Client: The target is a group I intron endonuclease from Bacillota.

Target sequence: MDRHKELKTLYKQMSFPIGIFQIKNQVNGKTFIGSSKNLNSVFNRHRFQLKMNSHKNKNLQEEWNQYGPEAYSFDILETLKTDDIATENLPDVLASLEEKWLNSLKPYNEHGYNPPPKAKEDSRVS

Starting binder sequence: MTIKEKLYELFEEVLEAKKPSLKNAASILYQAIEMLEDGPEGDAPNEKPYQEALDEAREIVRAAQ

Co-folded model of the target and the binder:
């Protein structure tokens, strides 16, 4: 087997905090909300993409370039306690938790960077 | 060594140490590797973000000693 693939598998077997995060522009108050099974990895991924000018959220990328990295905070909003959650149920529990925060903060348009929800379909995945 | 080879070399060292204090170093290296492999082929002309990731992970390793 490929050594690099083995190393990635080892990494994926590690335990990391699971939950809901935000990336917030502290100057204008806009926020981006998401969920992740690896909150460490998700912040590092977003930060890397923004530094490379390659983030898929065009509005977030443009404002990152305009306001600079120091304007943004990366925050954990809520961690999920998994002791009582079967592994097969984790994605649904995490999606429900994300929906709660999206409904609370409504980070769309002038209020944030999340794309507005479409009828009968959610693409809120990190 | 290429930047990719440097990232994987440190990634292996960090993972094999099995120290909780190195979890963030592992995450930094994993995301840099994923970004590098998902990007354009060949040597990356803008290696600066990858070198910064490598340096940051090295600092975490040094601090854990």

Consultant: The structures and binding effects discussed here may be plausible, but all are computed, not measured.

Client: Estimate whether the binder replacements Phe11Val and Ile33Lys together improve, impair or maintain binding.

Consultant: They likely impair it severely. Phe11, in the binder's first helix, rests against target Leu7 and Tyr11, while Ile33, in the second, grazes target Lys8. The new design has no reliable docked position. Valine may leave a gap and lysine may repel Lys8, but their effects can't be separated. The starting binder stays the parent sequence.

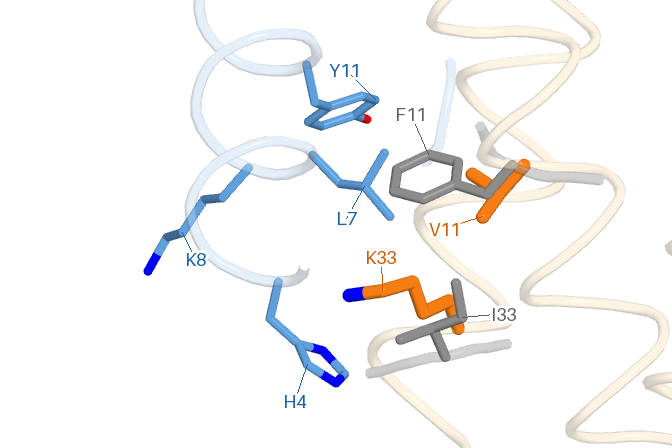
Phe11Val and Ile33Lys near target His4, Leu7, Lys8 and Tyr11, with old side chains gray, new ones orange and target residues blue. Dashes in these pictures mark polar contacts in a single prediction; the text counts only contacts that most of the models share.

Client: If Tyr8Asp, Glu37Tyr and Glu52Pro were the only differences from the parent sequence, would binding remain the same?

Consultant: No, it is predicted to fall sharply, again without a dependable pose. In the parent sequence, Tyr8 lies against target His4, and Glu37 and Glu52 form salt bridges with target Lys8 and Lys51. The replacements remove that ring and both charges, and proline may distort the third helix.

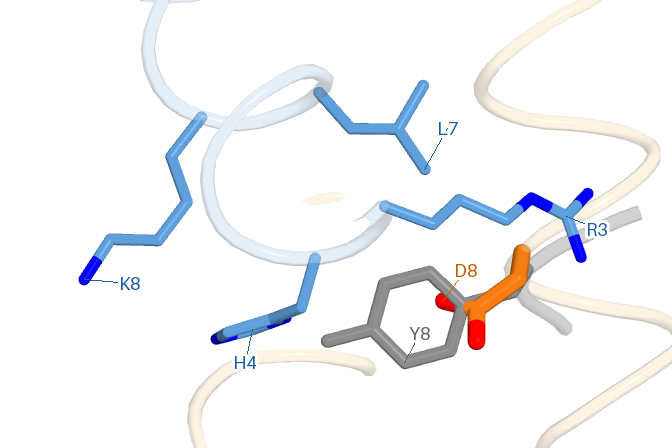
Tyr8Asp beside target Arg3, His4, Leu7 and Lys8.

Client: Does Asn24Ser do anything to binding at all?

Consultant: Yes, it weakens predicted binding. Asn24, in the second helix, hydrogen-bonds to target Asn44, whereas the shorter serine only brushes target Asn40. Binder Ser27 also loses its bonds to the backbone of target Asn40 and Ser41. The amide seems to help seat this stretch of helix, so Asn24 stays.

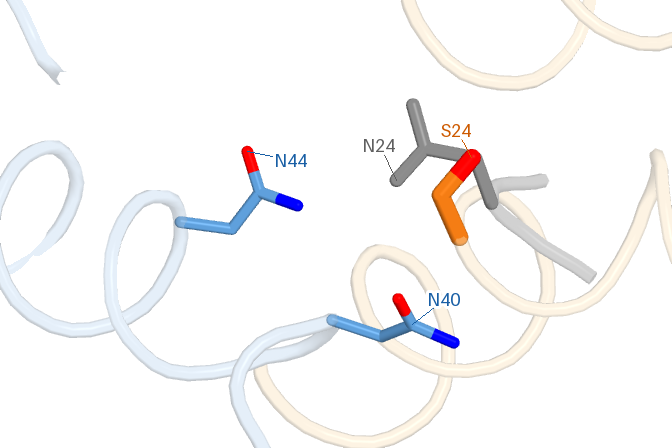
Asn24Ser with target Asn40 and Asn44.

Client: How would you expect Phe11Tyr to affect binding?

Consultant: It likely maintains it. The ring still meets target Leu7 and Tyr11, and the added hydroxyl bonds to the backbone of Leu7. That bond may only repay the cost of taking the hydroxyl out of water. The parent sequence keeps phenylalanine.

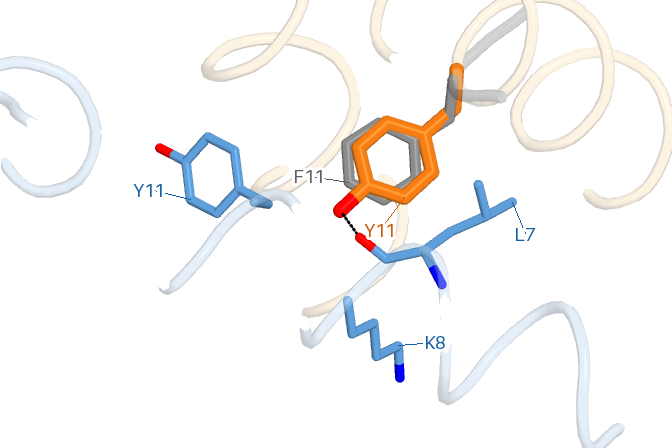
Phe11Tyr with target Leu7, Lys8 and Tyr11.

Client: With only Tyr8Leu, Leu15Tyr and Glu34Asp changed, would binding stay the same?

Consultant: No, a large decrease is predicted. Leucine still reaches target His4, and aspartate keeps the salt bridge to target Lys8. But tyrosine at 15, in the first helix, trades target Tyr11 for Leu10, and binder Lys23 lets go of the target loop from Met14 to Phe16. The bigger ring may push that region apart, though it isn't tested alone.

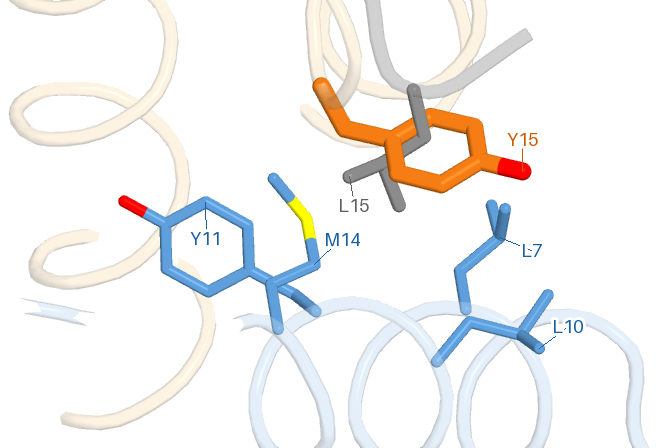
Leu15Tyr among target Leu7, Leu10, Tyr11 and Met14.

Client: Do Phe11Trp, Lys23Thr and Glu37Tyr make any difference?

Consultant: Yes, they weaken binding in the model. Tryptophan keeps the old contacts and adds target Lys8. Threonine still touches target Met14 and Phe16 but lacks lysine's bond to the Ser15 backbone, and Tyr37 exchanges the Lys8 salt bridge for contact with target His4. The added packing apparently doesn't cover the polar losses.

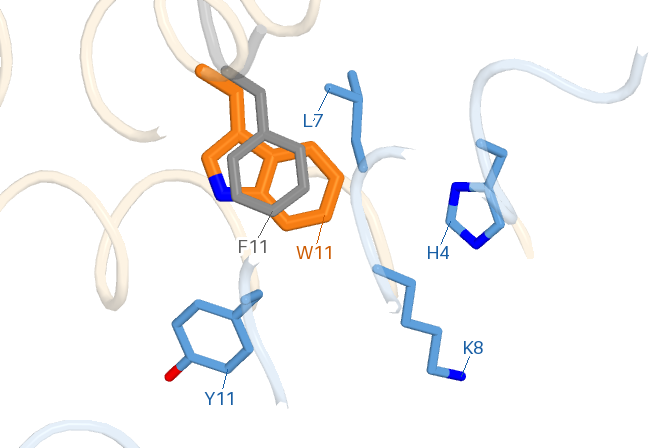
Phe11Trp with target His4, Leu7, Lys8 and Tyr11.

Client: What is your estimate for Asn24Glu with Tyr50Phe?

Consultant: They likely impair binding. Glutamate still bonds to target Asn44, and phenylalanine, in the third helix, still lies against target Phe48 and Met52. However, binder Ser27 loses its hydrogen bonds to target Asn40, Ser41 and Asn44. The resemblance to Asn24Ser suggests position 24, without clearing Tyr50Phe.

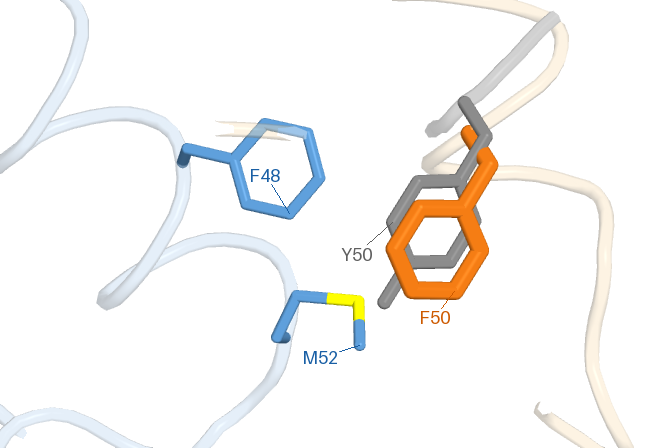
Tyr50Phe against target Phe48 and Met52.

Client: If Met35Phe were the only difference, would binding be unchanged?

Consultant: No, it is predicted to increase. Both side chains extend from the second helix to target Phe48, Gln49 and Met52. With the partners unchanged, I infer that a broad, rigid ring fits this largely hydrophobic patch better than flexible methionine. This design becomes the parent sequence.

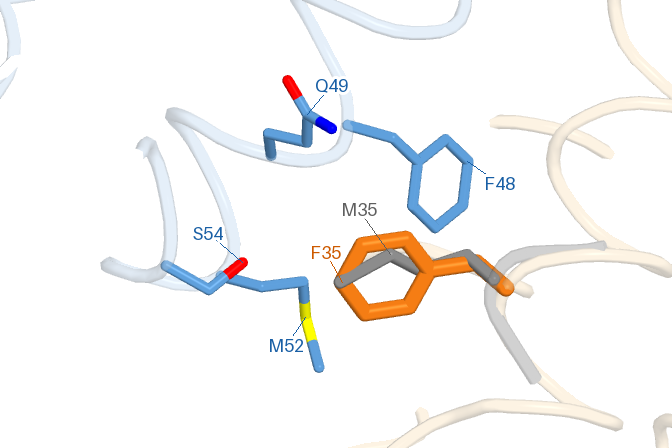
Met35Phe with target Phe48, Gln49, Met52 and Ser54.

Client: Do Lys18Gly, Ser21Glu and Asp38Ala do anything to binding?

Consultant: Yes, they strengthen predicted binding. Position 18 is in a loop, the others are in the second helix, and none steadily touches the target before or after, so contacts don't explain the gain. Glycine may ease the turn, or alanine stabilize the helix. All three enter the parent sequence.

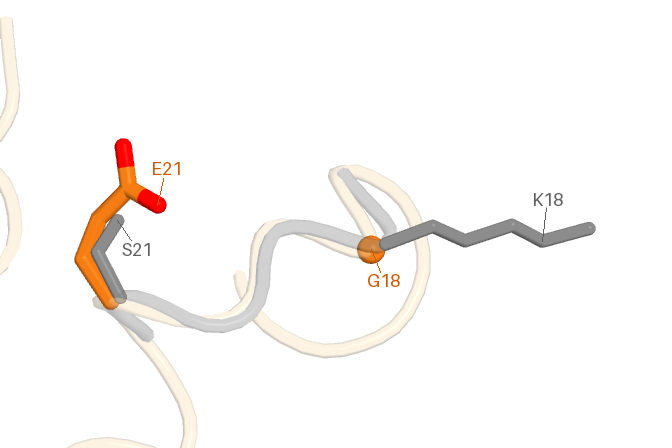
Lys18Gly and Ser21Glu, with no target residue close enough to be drawn.

Client: Would Leu15Met, Pro49Tyr and Tyr50Arg improve, impair or maintain binding?

Consultant: They likely impair it greatly. Methionine adds target Leu10 and Met14 to leucine's contacts, and Tyr49 touches target Phe48 and Met52 as proline does. But arginine abandons Phe48, and binder Asn24 loses its bonds to target Asn40 and Asn44. Putting a charge in place of a ring by that hydrophobic patch is one plausible cause.

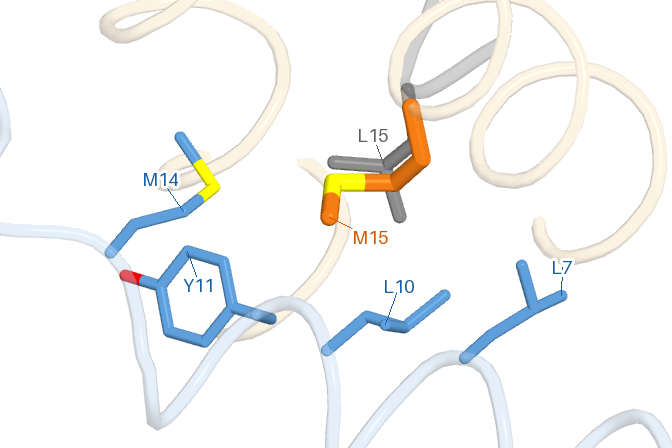
Leu15Met among target Leu7, Leu10, Tyr11 and Met14.

Client: Would binding hold steady with just Asn24Ala, Ala32Gln and Tyr50Thr?

Consultant: No, it is expected to drop steeply. Alanine touches target Asn40 but has no amide to bond with it or Asn44, and binder Ser27 loses its bonds there too. Gln32 keeps alanine's contact with target Phe48, now with a polar side chain, while Thr50 hardly reaches that ring. Both regions probably suffer.

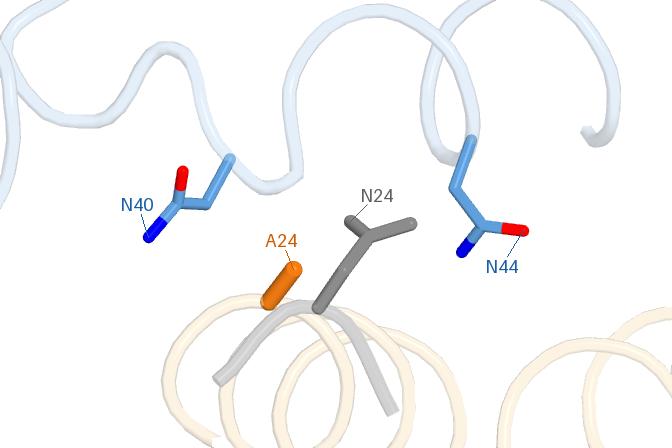
Asn24Ala with target Asn40 and Asn44.

Client: Does Glu56Tyr have any effect?

Consultant: Yes, it weakens predicted binding drastically. Neither residue at this third-helix position makes steady contact with the target, so the contacts offer no explanation. Glutamate might support the helix or provide longer-range attraction to a positively charged target surface.

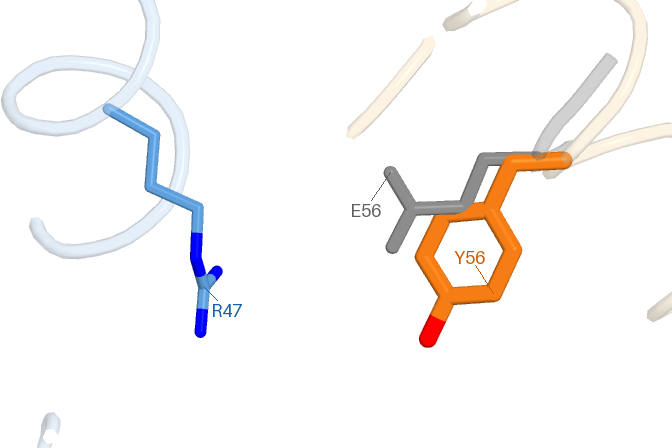
Glu56Tyr near target Arg47.

Client: Estimate the effect of Leu15Phe, Ala26Arg and Tyr30Arg.

Consultant: They likely impair binding severely, and no trustworthy pose emerges. All three original residues surround target Tyr11, with Ala26 also touching target Met14, and Tyr30 lying along target Lys8 and Lys12. The larger residues at 15 and 26 could crowd Tyr11, and arginine at 30 could repel those lysines.

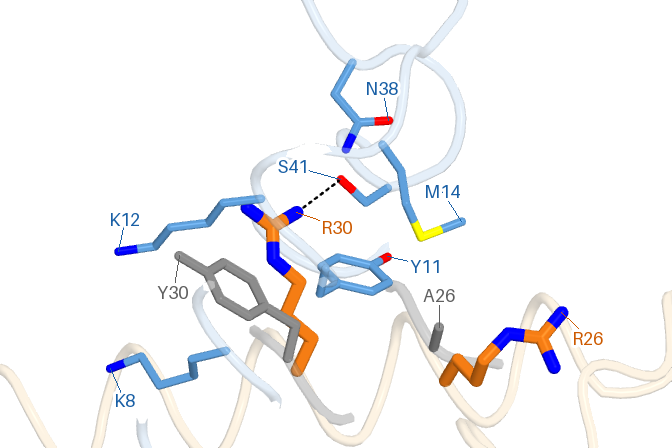
Tyr30Arg and Ala26Arg with target Lys8, Tyr11, Lys12, Met14, Asn38 and Ser41.

Client: If Ala53Tyr were the sole change, would binding remain the same?

Consultant: No, the prediction is a large decrease. Alanine, in the third helix, just skims target Phe48. Tyrosine presses against Phe48 and target Asn44 and bonds to the latter's backbone, but binder Asn24 loses Asn44, and Ser27 its bonds to target Asn40 and Ser41. The ring seems to gain its contacts by displacing its neighbours.

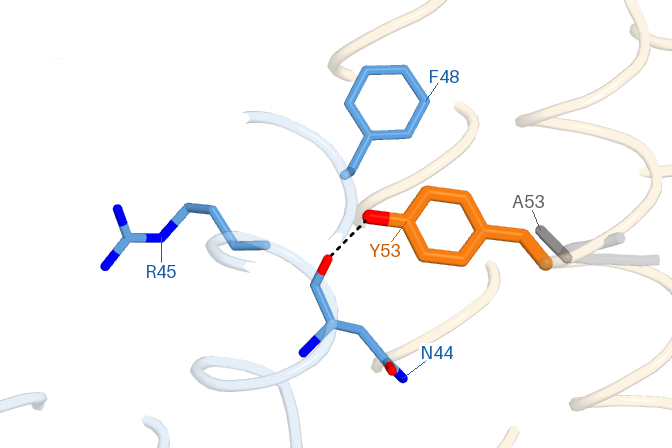
Ala53Tyr with target Asn44, Arg45 and Phe48.

Client: Do Gly18Lys and Glu37Asp alter binding at all?

Consultant: Yes, they weaken it in the prediction. The restored loop lysine has no steady target partner, and aspartate keeps the salt bridge to target Lys8. Binder Asn24 loses its bond to target Asn40, and Gln31 some contact with target Ser41. The result fits a benefit from Gly18, but the shorter acid could equally be responsible.

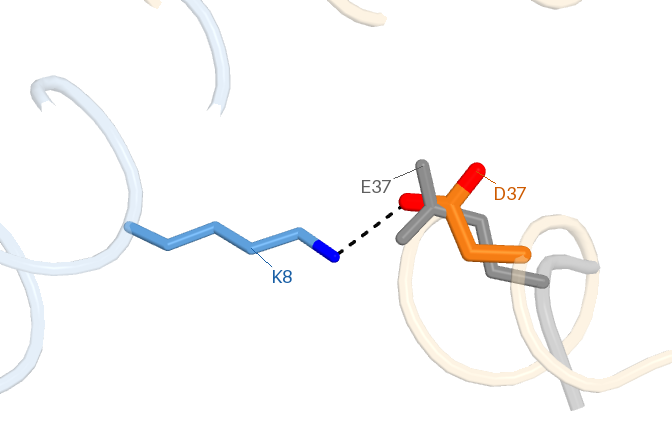
Glu37Asp beside target Lys8.

Client: How do you expect Glu34Gln and Glu52Lys to fare?

Consultant: They likely impair binding greatly. The salt bridges to target Lys8 and Lys51 both give way to glancing contact. Glutamine is about glutamate's size but neutral, and lysine reverses the charge, which suggests that negative charge matters at one or both sites.

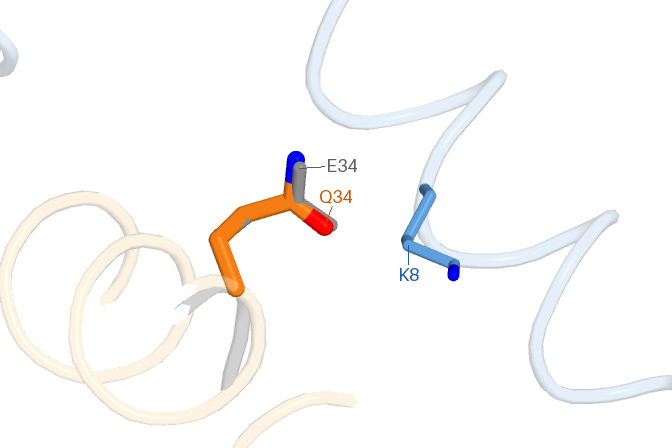
Glu34Gln beside target Lys8.

Client: With Gln31Glu and Gln51Asn as the only differences, would binding stay the same?

Consultant: No, it is predicted to increase. Glutamate, in the second helix, keeps glutamine's hydrogen bond to target Ser41 and its contacts with Asn44 and Arg45, and adds a salt bridge to Arg45. Binder Phe35 also reaches target Ser54. Position 51 has no steady contact either way, so the bridge is the likelier cause, though it isn't isolated. Both replacements join the parent sequence.

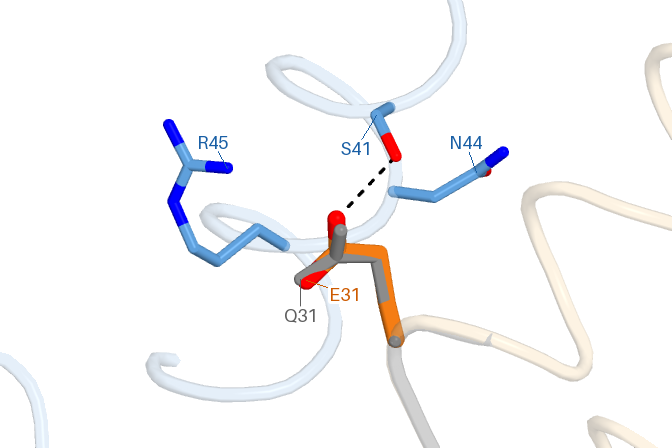
Gln31Glu with target Ser41, Asn44 and Arg45.

Client: Do Ile33Val and Pro49Phe do anything to binding?

Consultant: Yes, they weaken modelled binding. Valine grazes target Lys8 as isoleucine does, and phenylalanine keeps proline's contacts with target Phe48, Lys51 and Met52. Binder Phe35 loses target Ser54, but other contacts appear, leaving the cause unclear. Proline may suit the start of the third helix, or isoleucine the binder's core.

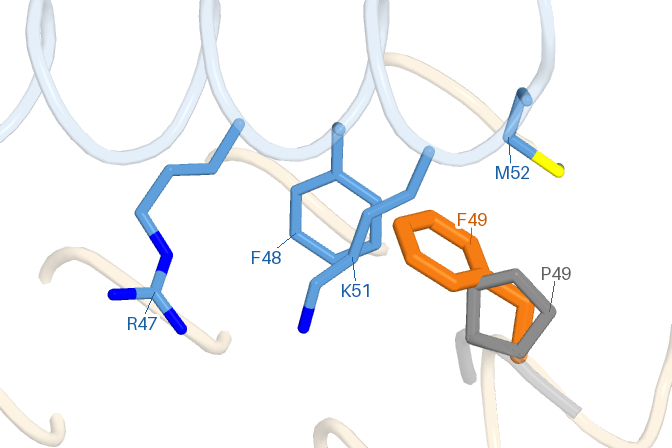
Pro49Phe with target Arg47, Phe48, Lys51 and Met52.

Client: Estimate whether Lys23Ile, Glu34Trp and Glu37Trp improve, impair or maintain binding.

Consultant: They likely impair it severely. Isoleucine keeps target Met14 and Phe16 but cannot bond to the Ser15 backbone. Trp34 merely leans on target Lys8 and Trp37 has no steady partner, so both salt bridges vanish. Hydrophobic bulk appears a poor substitute for these polar interactions.

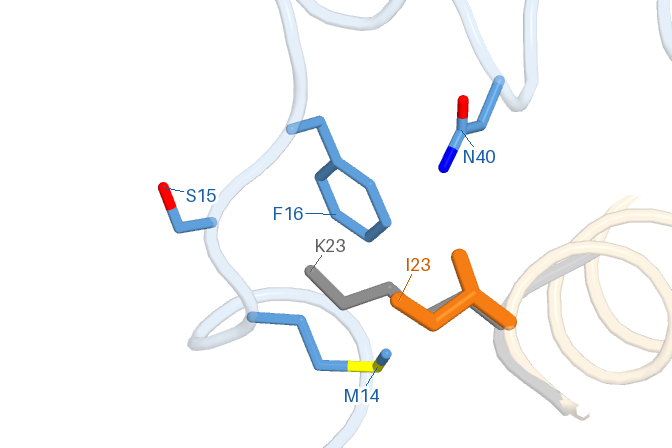
Lys23Ile with target Met14, Ser15, Phe16 and Asn40.

Client: Which design comes out best overall?

Consultant: The one carrying Lys18Gly, Ser21Glu, Gln31Glu, Met35Phe, Asp38Ala and Gln51Asn. It is predicted to bind far better than the starting binder, with a confidently modelled interface.

Final binder sequence: MTIKEKLYELFEEVLEAGKPELKNAASILYEAIEFLEAGPEGDAPNEKPYNEALDEAREIVRAAQ

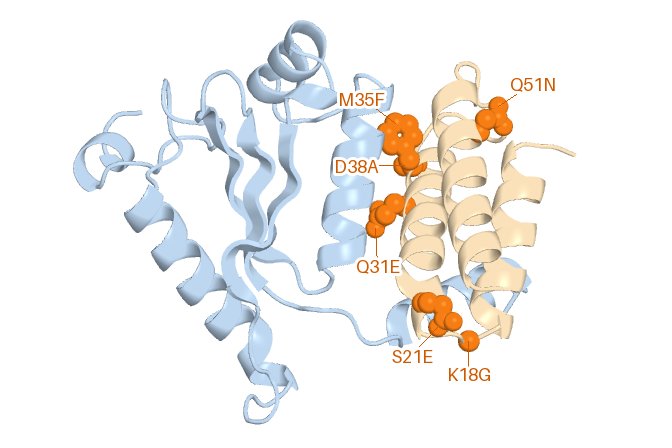
The whole final complex, with the target pale blue, the binder pale orange and side chains that differ from the start as orange spheres.

Client: What does this target want from a binder?

Consultant: The predictions favor covering two hydrophobic patches. Around target Leu7 and Tyr11, the binder uses phenylalanine or tyrosine at 11, with Leu15, a small Ala26 and aromatic Tyr30. Around target Phe48 and Met52, it uses Phe35, the clearest single gain, with Ala32, Pro49 and Tyr50.

Between the patches, the predictions favor Asn24 and Ser27 hydrogen-bonding to target Asn44, with Lys23 reaching the backbone of target Ser15. They also favor acids facing the target's positive charges: Glu31 for Arg45, Glu34 and Glu37 for Lys8, and Glu52 for Lys51. In the final model, Glu12 and Glu16 also pair with target Arg3. Many of these preferences rest on grouped replacements, so their individual weights are uncertain.

The predictions argue against removing those acids, placing positive charge opposite the target's lysines, replacing Asn24 or Glu56, and forcing a large ring into position 53, where extra contacts come with much weaker predicted binding.